Biochemist: What surface of reverse rubrerythrin-1 does this 78-residue minibinder cover?

The target sequence is MLWRCTVCGMLHEGDAPPEKCPKCGAPAEKFVALTEEEAQKIYTSDRTNDIHMEIATLAAKIVKLAQEGIDINLDPPCVSLFKQAKDEAWVIKLRSKAEIAGHASRGKW

The starting binder is SERRREVRRFSLDNMKNFAEVMEEEYGKKGREFAEKQLELISEDFFLIVDDDEPSIEFADLYLNNFFYKIEKAFLRAS

Backbone model:
């Protein structure tokens, strides 16, 4: 059974709500049980949520590496590639963050 | 920047509180498990939340999902 903290949105899996929300400290009375339909949205989205988070993290690493390569400034072809990589990874990072926000707004997070 | 510092403080306060509540709810083993998992992800977490567009909203979503999965993993293993 899934429970959601009505104060901060954190999920808890168990037979009862926790005595205290691990995120915000709200008491057990602030938790509501998800319906089977609501819980199913969470379970079916679980792996794609992880993929979005991991892709956002990997894209951020590419942005950081590309910036380092730009700063080294070895030669124009390398710098050109690093600038392209930085721009494209930055877009991927932002779109992944937007997908995460969208999942949260539709009960999938 | 001030926004970046705010996001870092928010995130660190939440991580500290999570470890404390895991101890209150599940004892010393719960806290130790939580601290280990937080240590493993902290570098990647701060990379993505401490970027050129810091967002408390995104940090909050990230932490909610991560805390949920840490707690679930601990309970299933115990």
């Amino acid at each position: 059974m899934l429970w959601r903290c009505t104060v901060c949105g954190m999920l808890h899996e168990g037979d009862a709500p926790p005595e205290k929300c691990p995120k915000c400290g709200a008491p057990a009375e602030k938790f509501v049980a998800l319906t089977e339909e609501e819980a199913q949205k969470i379970y079916t989205s679980d792996r794609t949520n992880d993929i979005h988070m991991e892709i956002a993290t990997l894209a951020a690493k590419i942005v950081k590496l590309a910036q380092e390569g730009i700063d080294i400034n070895l030669d124009p072809p390398c710098v050109s590639l690093f600038k392209q990589a930085k721009d494209e990874a930055w877009v991927i990072k932002l779109r992944s963050k937007a997908e995460i926000a969208g999942h949260a707004s539709r009960g999938k997070w | 920047s001030e926004r970046r510092r705010e996001v870092r403080r928010f995130s660190l306060d939440n991580m500290k509180n999570f470890a404390e509540v895991m101890e209150e709810e599940y004892g010393k083993k719960g806290r130790e498990f939580a601290e280990k998992q937080l240590e493993l992800i902290s570098e990647d977490f701060f990379l993505i939340v401490d970027d050129d567009e810091p967002s408390i909203e995104f940090a909050d979503l990230y932490l909610n999902n991560f805390f949920y999965k840490i707690e679930k993993a601990f309970l299933r293993a115990s």

Structural biologist: It covers a helical face mixing nonpolar and charged side chains, plus neighbouring strands and cysteine-bearing loops. All structures and binding changes here are computed, and none is confirmed by measurement. Each candidate is compared with the template, the best design so far.

Biochemist: Is phenylalanine 67 to arginine a good or bad idea for binding?

Structural biologist: A bad idea; predicted binding drops. In the binder's third helix, Phe67 rests against target Met10 and Lys23. Arginine keeps Lys23 and hydrogen-bonds to the target's Pro22 backbone, but leaves Met10, and several first-helix contacts disappear. Nonpolar contact with Met10 probably matters.

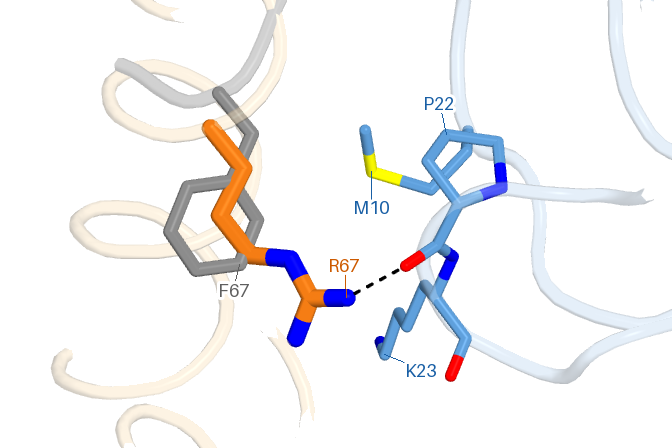
Phenylalanine 67 to arginine, with the old side chain gray, the new one orange, and target Met10, Pro22 and Lys23 blue. In every panel, a dashed line is a polar contact in that particular model; a bond that most other predictions lack is treated as absent in the text.

Biochemist: What happens with valine 21 to phenylalanine plus leucine 61 to phenylalanine?

Structural biologist: Predicted binding falls sharply. In the first helix, position 21 keeps target Pro22 but loses Lys20. In the third, position 61 keeps target Ile100, Ala104 and Trp109 and adds Met53, but loses its backbone hydrogen bond to Trp109. Either ring may be too bulky.

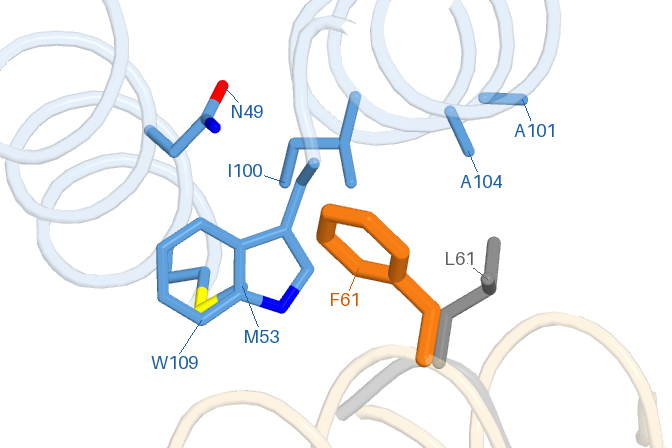
Leucine 61 to phenylalanine, near target Met53, Ile100, Ala104 and Trp109.

Biochemist: Does glutamate 25 to histidine strengthen binding?

Structural biologist: No, it is predicted to stay about the same. This first-helix mutation removes a negative charge beside target Glu19, but also a hydrogen bond to the target's Lys20 backbone. The effects may cancel.

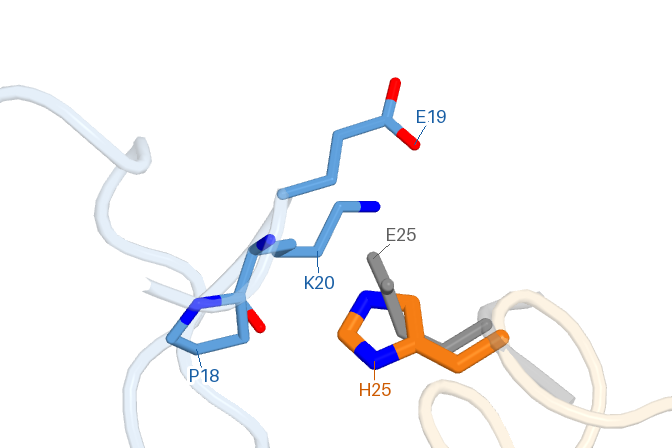
Glutamate 25 to histidine, near target Pro18, Glu19 and Lys20.

Biochemist: Does aspartate 52 to glutamine retain, exceed or fall short of the template's binding?

Structural biologist: It retains it in the prediction. This loop residue trades a hydrogen bond to target Trp90 and a salt bridge to Lys93 for simple contact with Trp90, so those bonds seem dispensable.

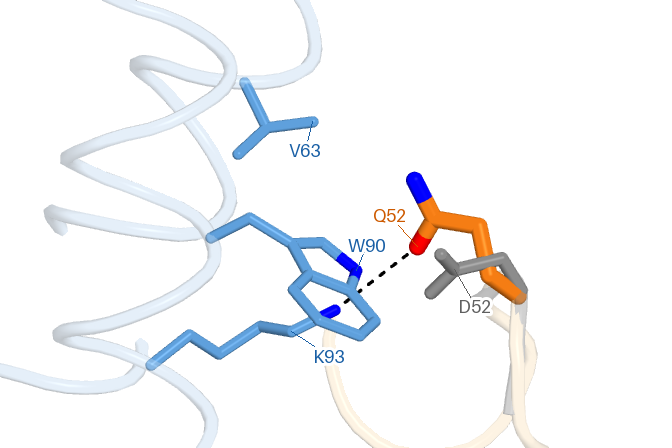
Aspartate 52 to glutamine, near target Trp90 and Lys93.

Biochemist: Asparagine 14 to glutamine: good idea or bad?

Structural biologist: Neither, really; modelled binding holds steady. The longer first-helix side chain settles against target Lys23, which asparagine only grazes, while binder Asp52 and Asn64 lose contacts.

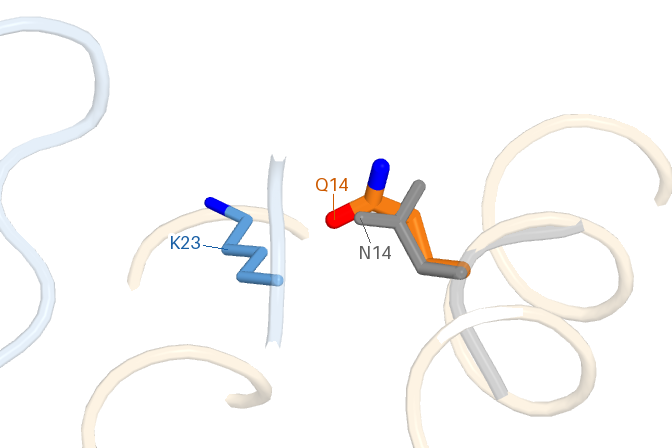
Asparagine 14 to glutamine, beside target Lys23.

Biochemist: What happens to binding with aspartate 60 to tyrosine?

Structural biologist: It is expected to go down. Asp60, in the binder's third helix, forms a salt bridge with target Lys23. Tyrosine touches that lysine and hydrogen-bonds to the target's Cys8 backbone, but this apparently cannot replace the charge pair.

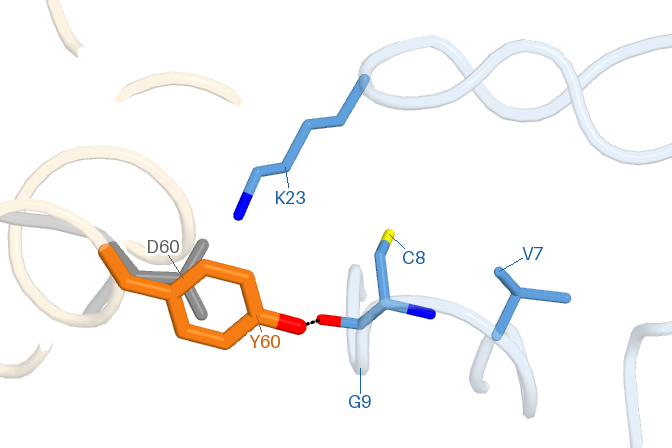
Aspartate 60 to tyrosine, near target Cys8 and Lys23.

Biochemist: Do aspartate 52 to proline and tyrosine 62 to phenylalanine together strengthen binding?

Structural biologist: No, computed binding is about level. Proline leans on target Trp90, giving up aspartate's polar bonds. In the third helix, phenylalanine keeps target Met53 and adds Ile100, with no net benefit for the pair.

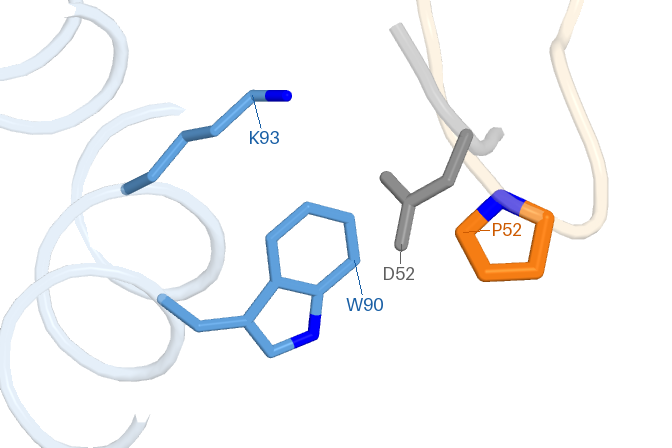
Aspartate 52 to proline, near target Trp90 and Lys93.

Biochemist: How does leucine 61 to histidine with leucine 75 to phenylalanine compare with the template?

Structural biologist: Its predicted binding falls short. Histidine touches target Ala101 and Ala104 but loses Ile100 and Trp109. Position 75, further along the helix, only skims the target either way. A polar ring in a nonpolar patch is the likelier cause, though neither mutation is isolated.

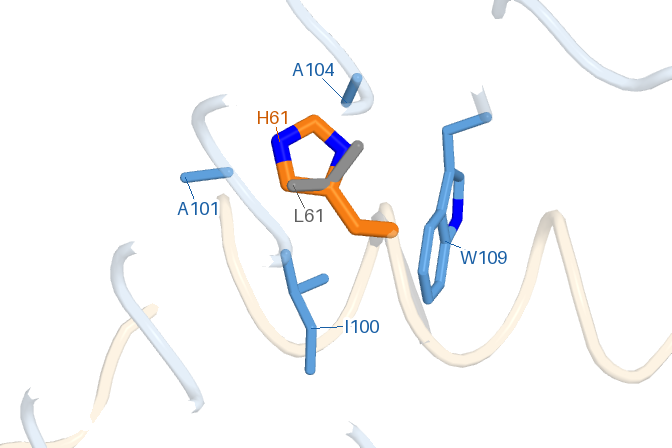
Leucine 61 to histidine, near target Ile100, Ala101, Ala104 and Trp109.

Biochemist: Is tyrosine 62 to isoleucine a good or bad idea?

Structural biologist: A good idea; predicted affinity rises, and this candidate becomes the template. Isoleucine keeps target Met53 and adds Ile100, while polar bonds rearrange elsewhere. Phenylalanine reaches the same two residues, so contacts alone don't explain the gain; a compact, branched side chain may fit better.

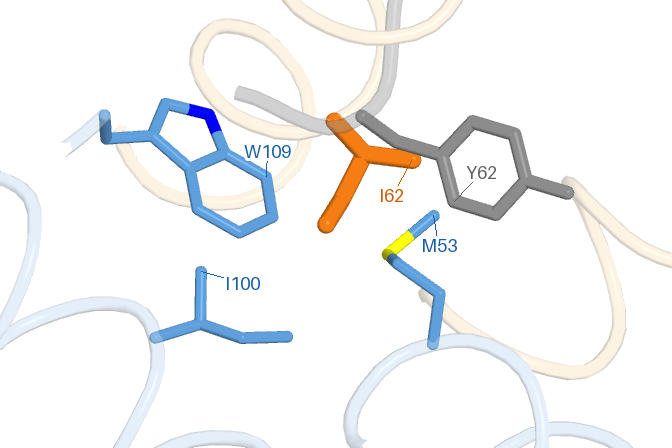
Tyrosine 62 to isoleucine, near target Met53, Ile100 and Trp109.

Biochemist: What happens with leucine 47 to isoleucine plus aspartate 51 to proline?

Structural biologist: Binding is expected to stay put. In the second helix, position 47 shifts from target Ala60 to Thr57, keeping Lys61. Proline removes the loop's salt bridge to target Lys97, but binder Asp50 gains one to target Lys93, perhaps compensating.

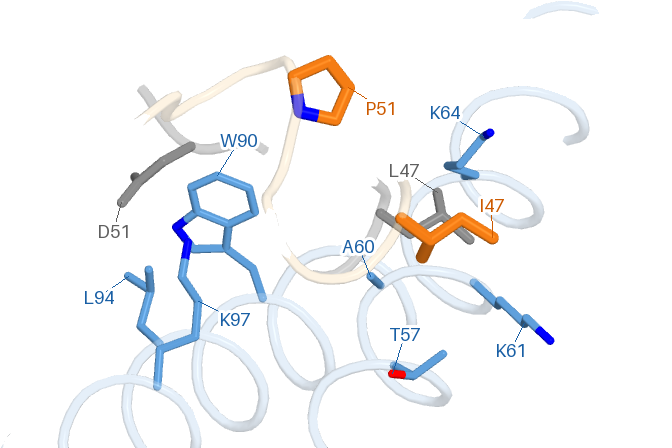
Leucine 47 to isoleucine and aspartate 51 to proline, near target Thr57, Ala60, Lys61 and Lys97.

Biochemist: Does leucine 47 to valine strengthen binding?

Structural biologist: No, the prediction is about the same. Valine still reaches target Ala60 and Lys61. Its backbone no longer hydrogen-bonds to target Lys93, but neighbouring binder residues regain polar contacts, so a smaller side chain seems sufficient.

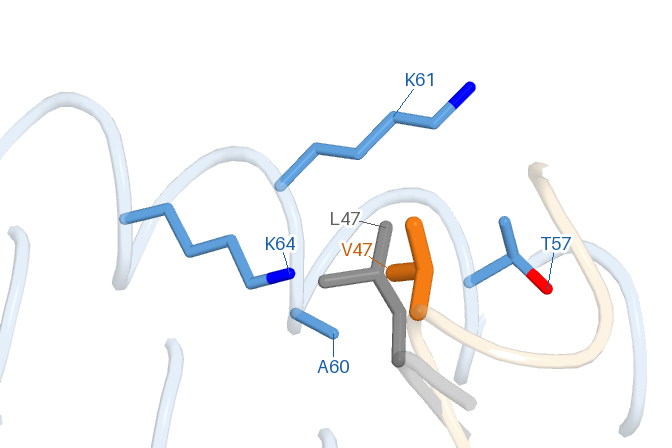
Leucine 47 to valine, near target Thr57, Ala60, Lys61 and Lys64.

Biochemist: Does phenylalanine 18 to proline match, exceed or fall short of the template?

Structural biologist: It falls far short in predicted binding. Both residues touch target Pro22, and the scattered changes elsewhere offer no clear explanation. Proline lacks the backbone hydrogen that a helix needs, so it may distort the binder's first helix.

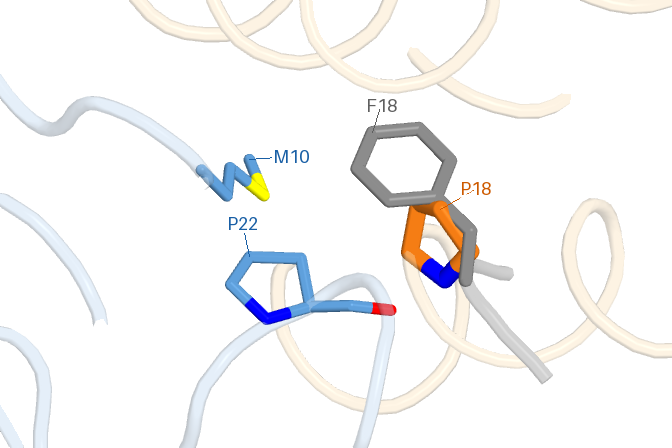
Phenylalanine 18 to proline, near target Met10 and Pro22.

Biochemist: Leucine 47 to asparagine: good or bad for binding?

Structural biologist: Neither; computed binding holds steady. Asparagine exchanges contact with target Ala60 and Lys61 for a hydrogen bond to Lys64. This lysine-rich patch appears to accept polar partners too.

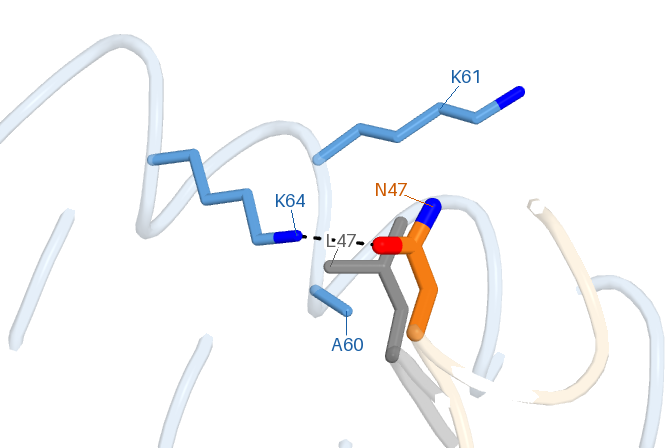
Leucine 47 to asparagine, near target Ala60, Lys61 and Lys64.

Biochemist: What happens with phenylalanine 66 to valine and tyrosine 68 to tryptophan?

Structural biologist: Modelled binding stays where it is. Both sit in the third helix. Valine nearly lets go of target Met53, while tryptophan keeps target Leu2 and Leu11 and adds Ile42. The gain may offset the loss.

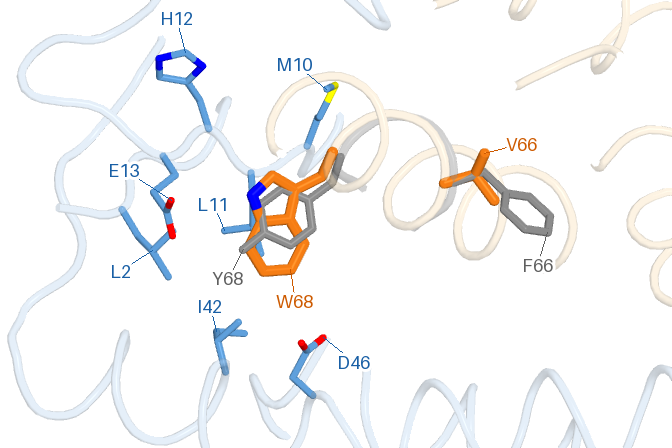
Tyrosine 68 to tryptophan and phenylalanine 66 to valine, with target Leu2, Leu11 and Ile42.

Biochemist: Does valine 21 to arginine strengthen binding?

Structural biologist: Yes, predicted binding strengthens, and arginine joins Ile62 in the template. Valine touches only target Pro22 at this stage. Arginine also reaches target Cys24 and Gly25 and hydrogen-bonds to the Lys23 backbone. Covering more of that loop plausibly outweighs the polar contacts lost elsewhere.

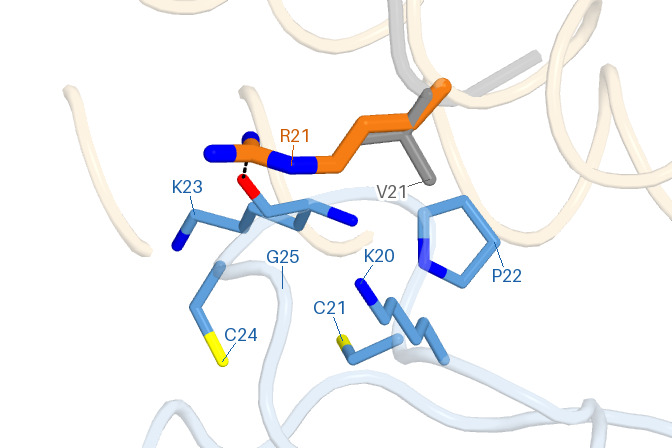
Valine 21 to arginine, near target Pro22, Lys23, Cys24 and Gly25.

Biochemist: Where does glutamate 25 to lysine with asparagine 64 to aspartate stand against this template?

Structural biologist: Far short in predicted binding. The binder cannot be placed reliably, so its new contacts are unknown. In the template, binder Glu25 contacts target Pro18 and Glu19, while Asn64, in the third helix, hydrogen-bonds to target Lys23 and the Cys8 backbone. Either mutation could be responsible.

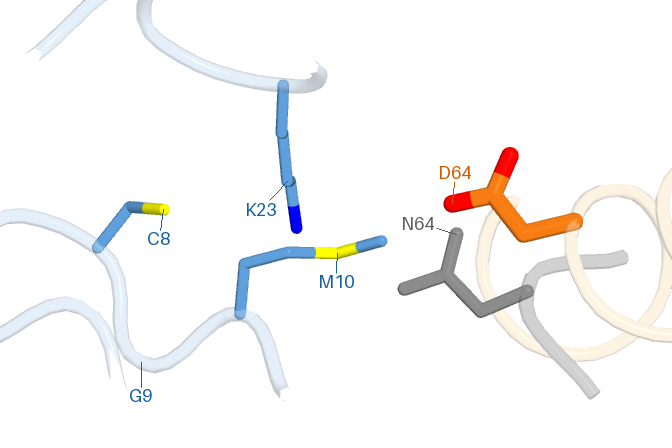
Asparagine 64 to aspartate, with target Cys8, Gly9, Met10 and Lys23.

Biochemist: Is arginine 21 to asparagine with phenylalanine 58 to methionine a good or bad idea?

Structural biologist: Neither; predicted affinity holds. Asparagine covers less of the target loop but hydrogen-bonds to its backbone at Pro22, so such a bond may matter more than positive charge. In the third helix, methionine keeps target Lys97 and loses Ile100.

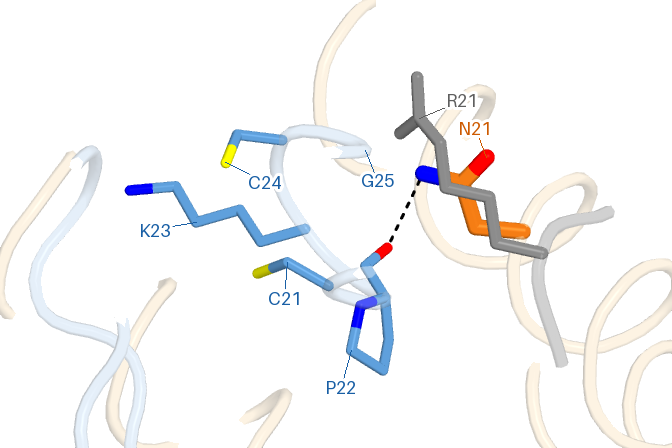
Arginine 21 to asparagine, near target Pro22, Lys23, Cys24 and Gly25.

Biochemist: What happens with glutamate 25 to leucine plus asparagine 65 to threonine?

Structural biologist: Binding is predicted to go up, and both enter the template. Leucine lies against target Glu19, Lys20 and Pro22 without glutamate's charge repulsion. Threonine, in the third helix, keeps target Trp109 and adds Met53. Histidine at 25 suggests that removing the charge is not enough, so added nonpolar contact may help, at either position or both.

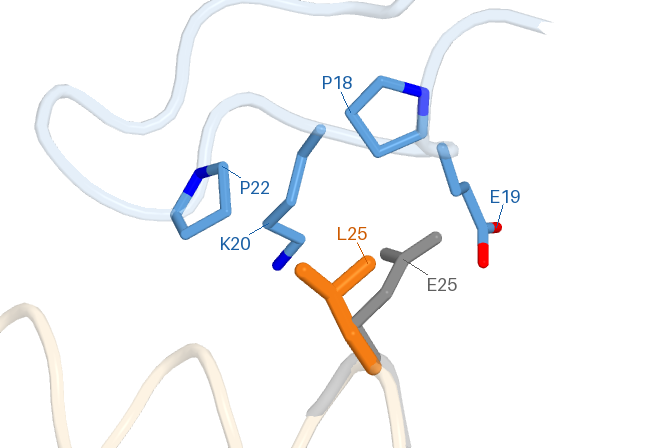
Glutamate 25 to leucine, near target Glu19, Lys20 and Pro22.

Biochemist: Does arginine 21 to lysine with phenylalanine 67 to histidine strengthen binding?

Structural biologist: No, modelled binding gets much weaker. Lysine keeps target Pro22 and Gly25 but loses Cys24 and the hydrogen bond to the Lys23 backbone. Histidine keeps target Met10 but loses Lys23. Both may loosen the hold on that loop, though their shares cannot be separated.

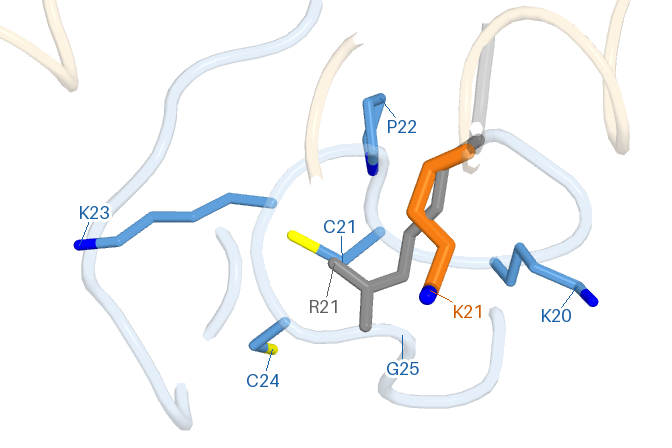
Arginine 21 to lysine, near target Pro22, Lys23, Cys24 and Gly25.

Biochemist: Which candidate is best overall?

Structural biologist: The one combining tyrosine 62 to isoleucine, valine 21 to arginine, glutamate 25 to leucine and asparagine 65 to threonine. It is predicted to bind far better than the start, with a confidently modelled interface.

Its sequence is SERRREVRRFSLDNMKNFAERMEELYGKKGREFAEKQLELISEDFFLIVDDDEPSIEFADLILNTFFYKIEKAFLRAS

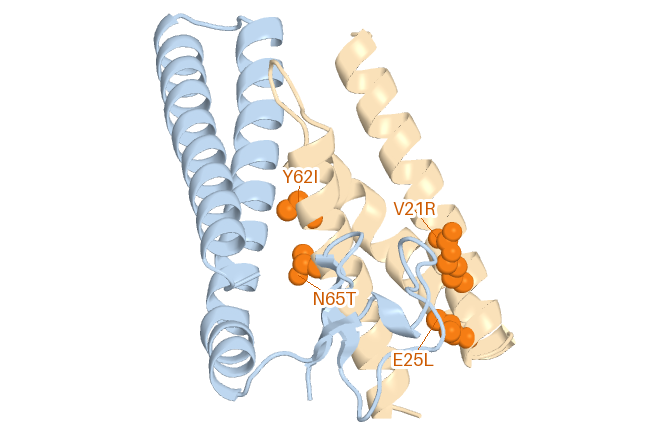
The final complex, with the target pale blue, the binder pale orange, and side chains that differ from the start as orange spheres.

Biochemist: What does this target want from a binder?

Structural biologist: Against target Met53, Ile100, Ala104 and Trp109, the predictions favor modestly sized side chains: binder Leu61 and Ile62, with Thr65 supported only alongside Leu25. Around the target's Pro22 and Lys23, they favor a side chain at binder position 21 that hydrogen-bonds to the loop backbone, leucine at 25, a negative charge at 60 and phenylalanine at 67. The best candidate also keeps binder Asn64's hydrogen bonds and Tyr68's contact with the target strands.

Binder positions 47 and 52 tolerate varied chemistry. The predictions argue against proline at 18, tyrosine at 60 and arginine at 67. On evidence from paired mutations only, they also disfavor rings at 61, lysine at 25 with aspartate at 64, and lysine at 21 with histidine at 67.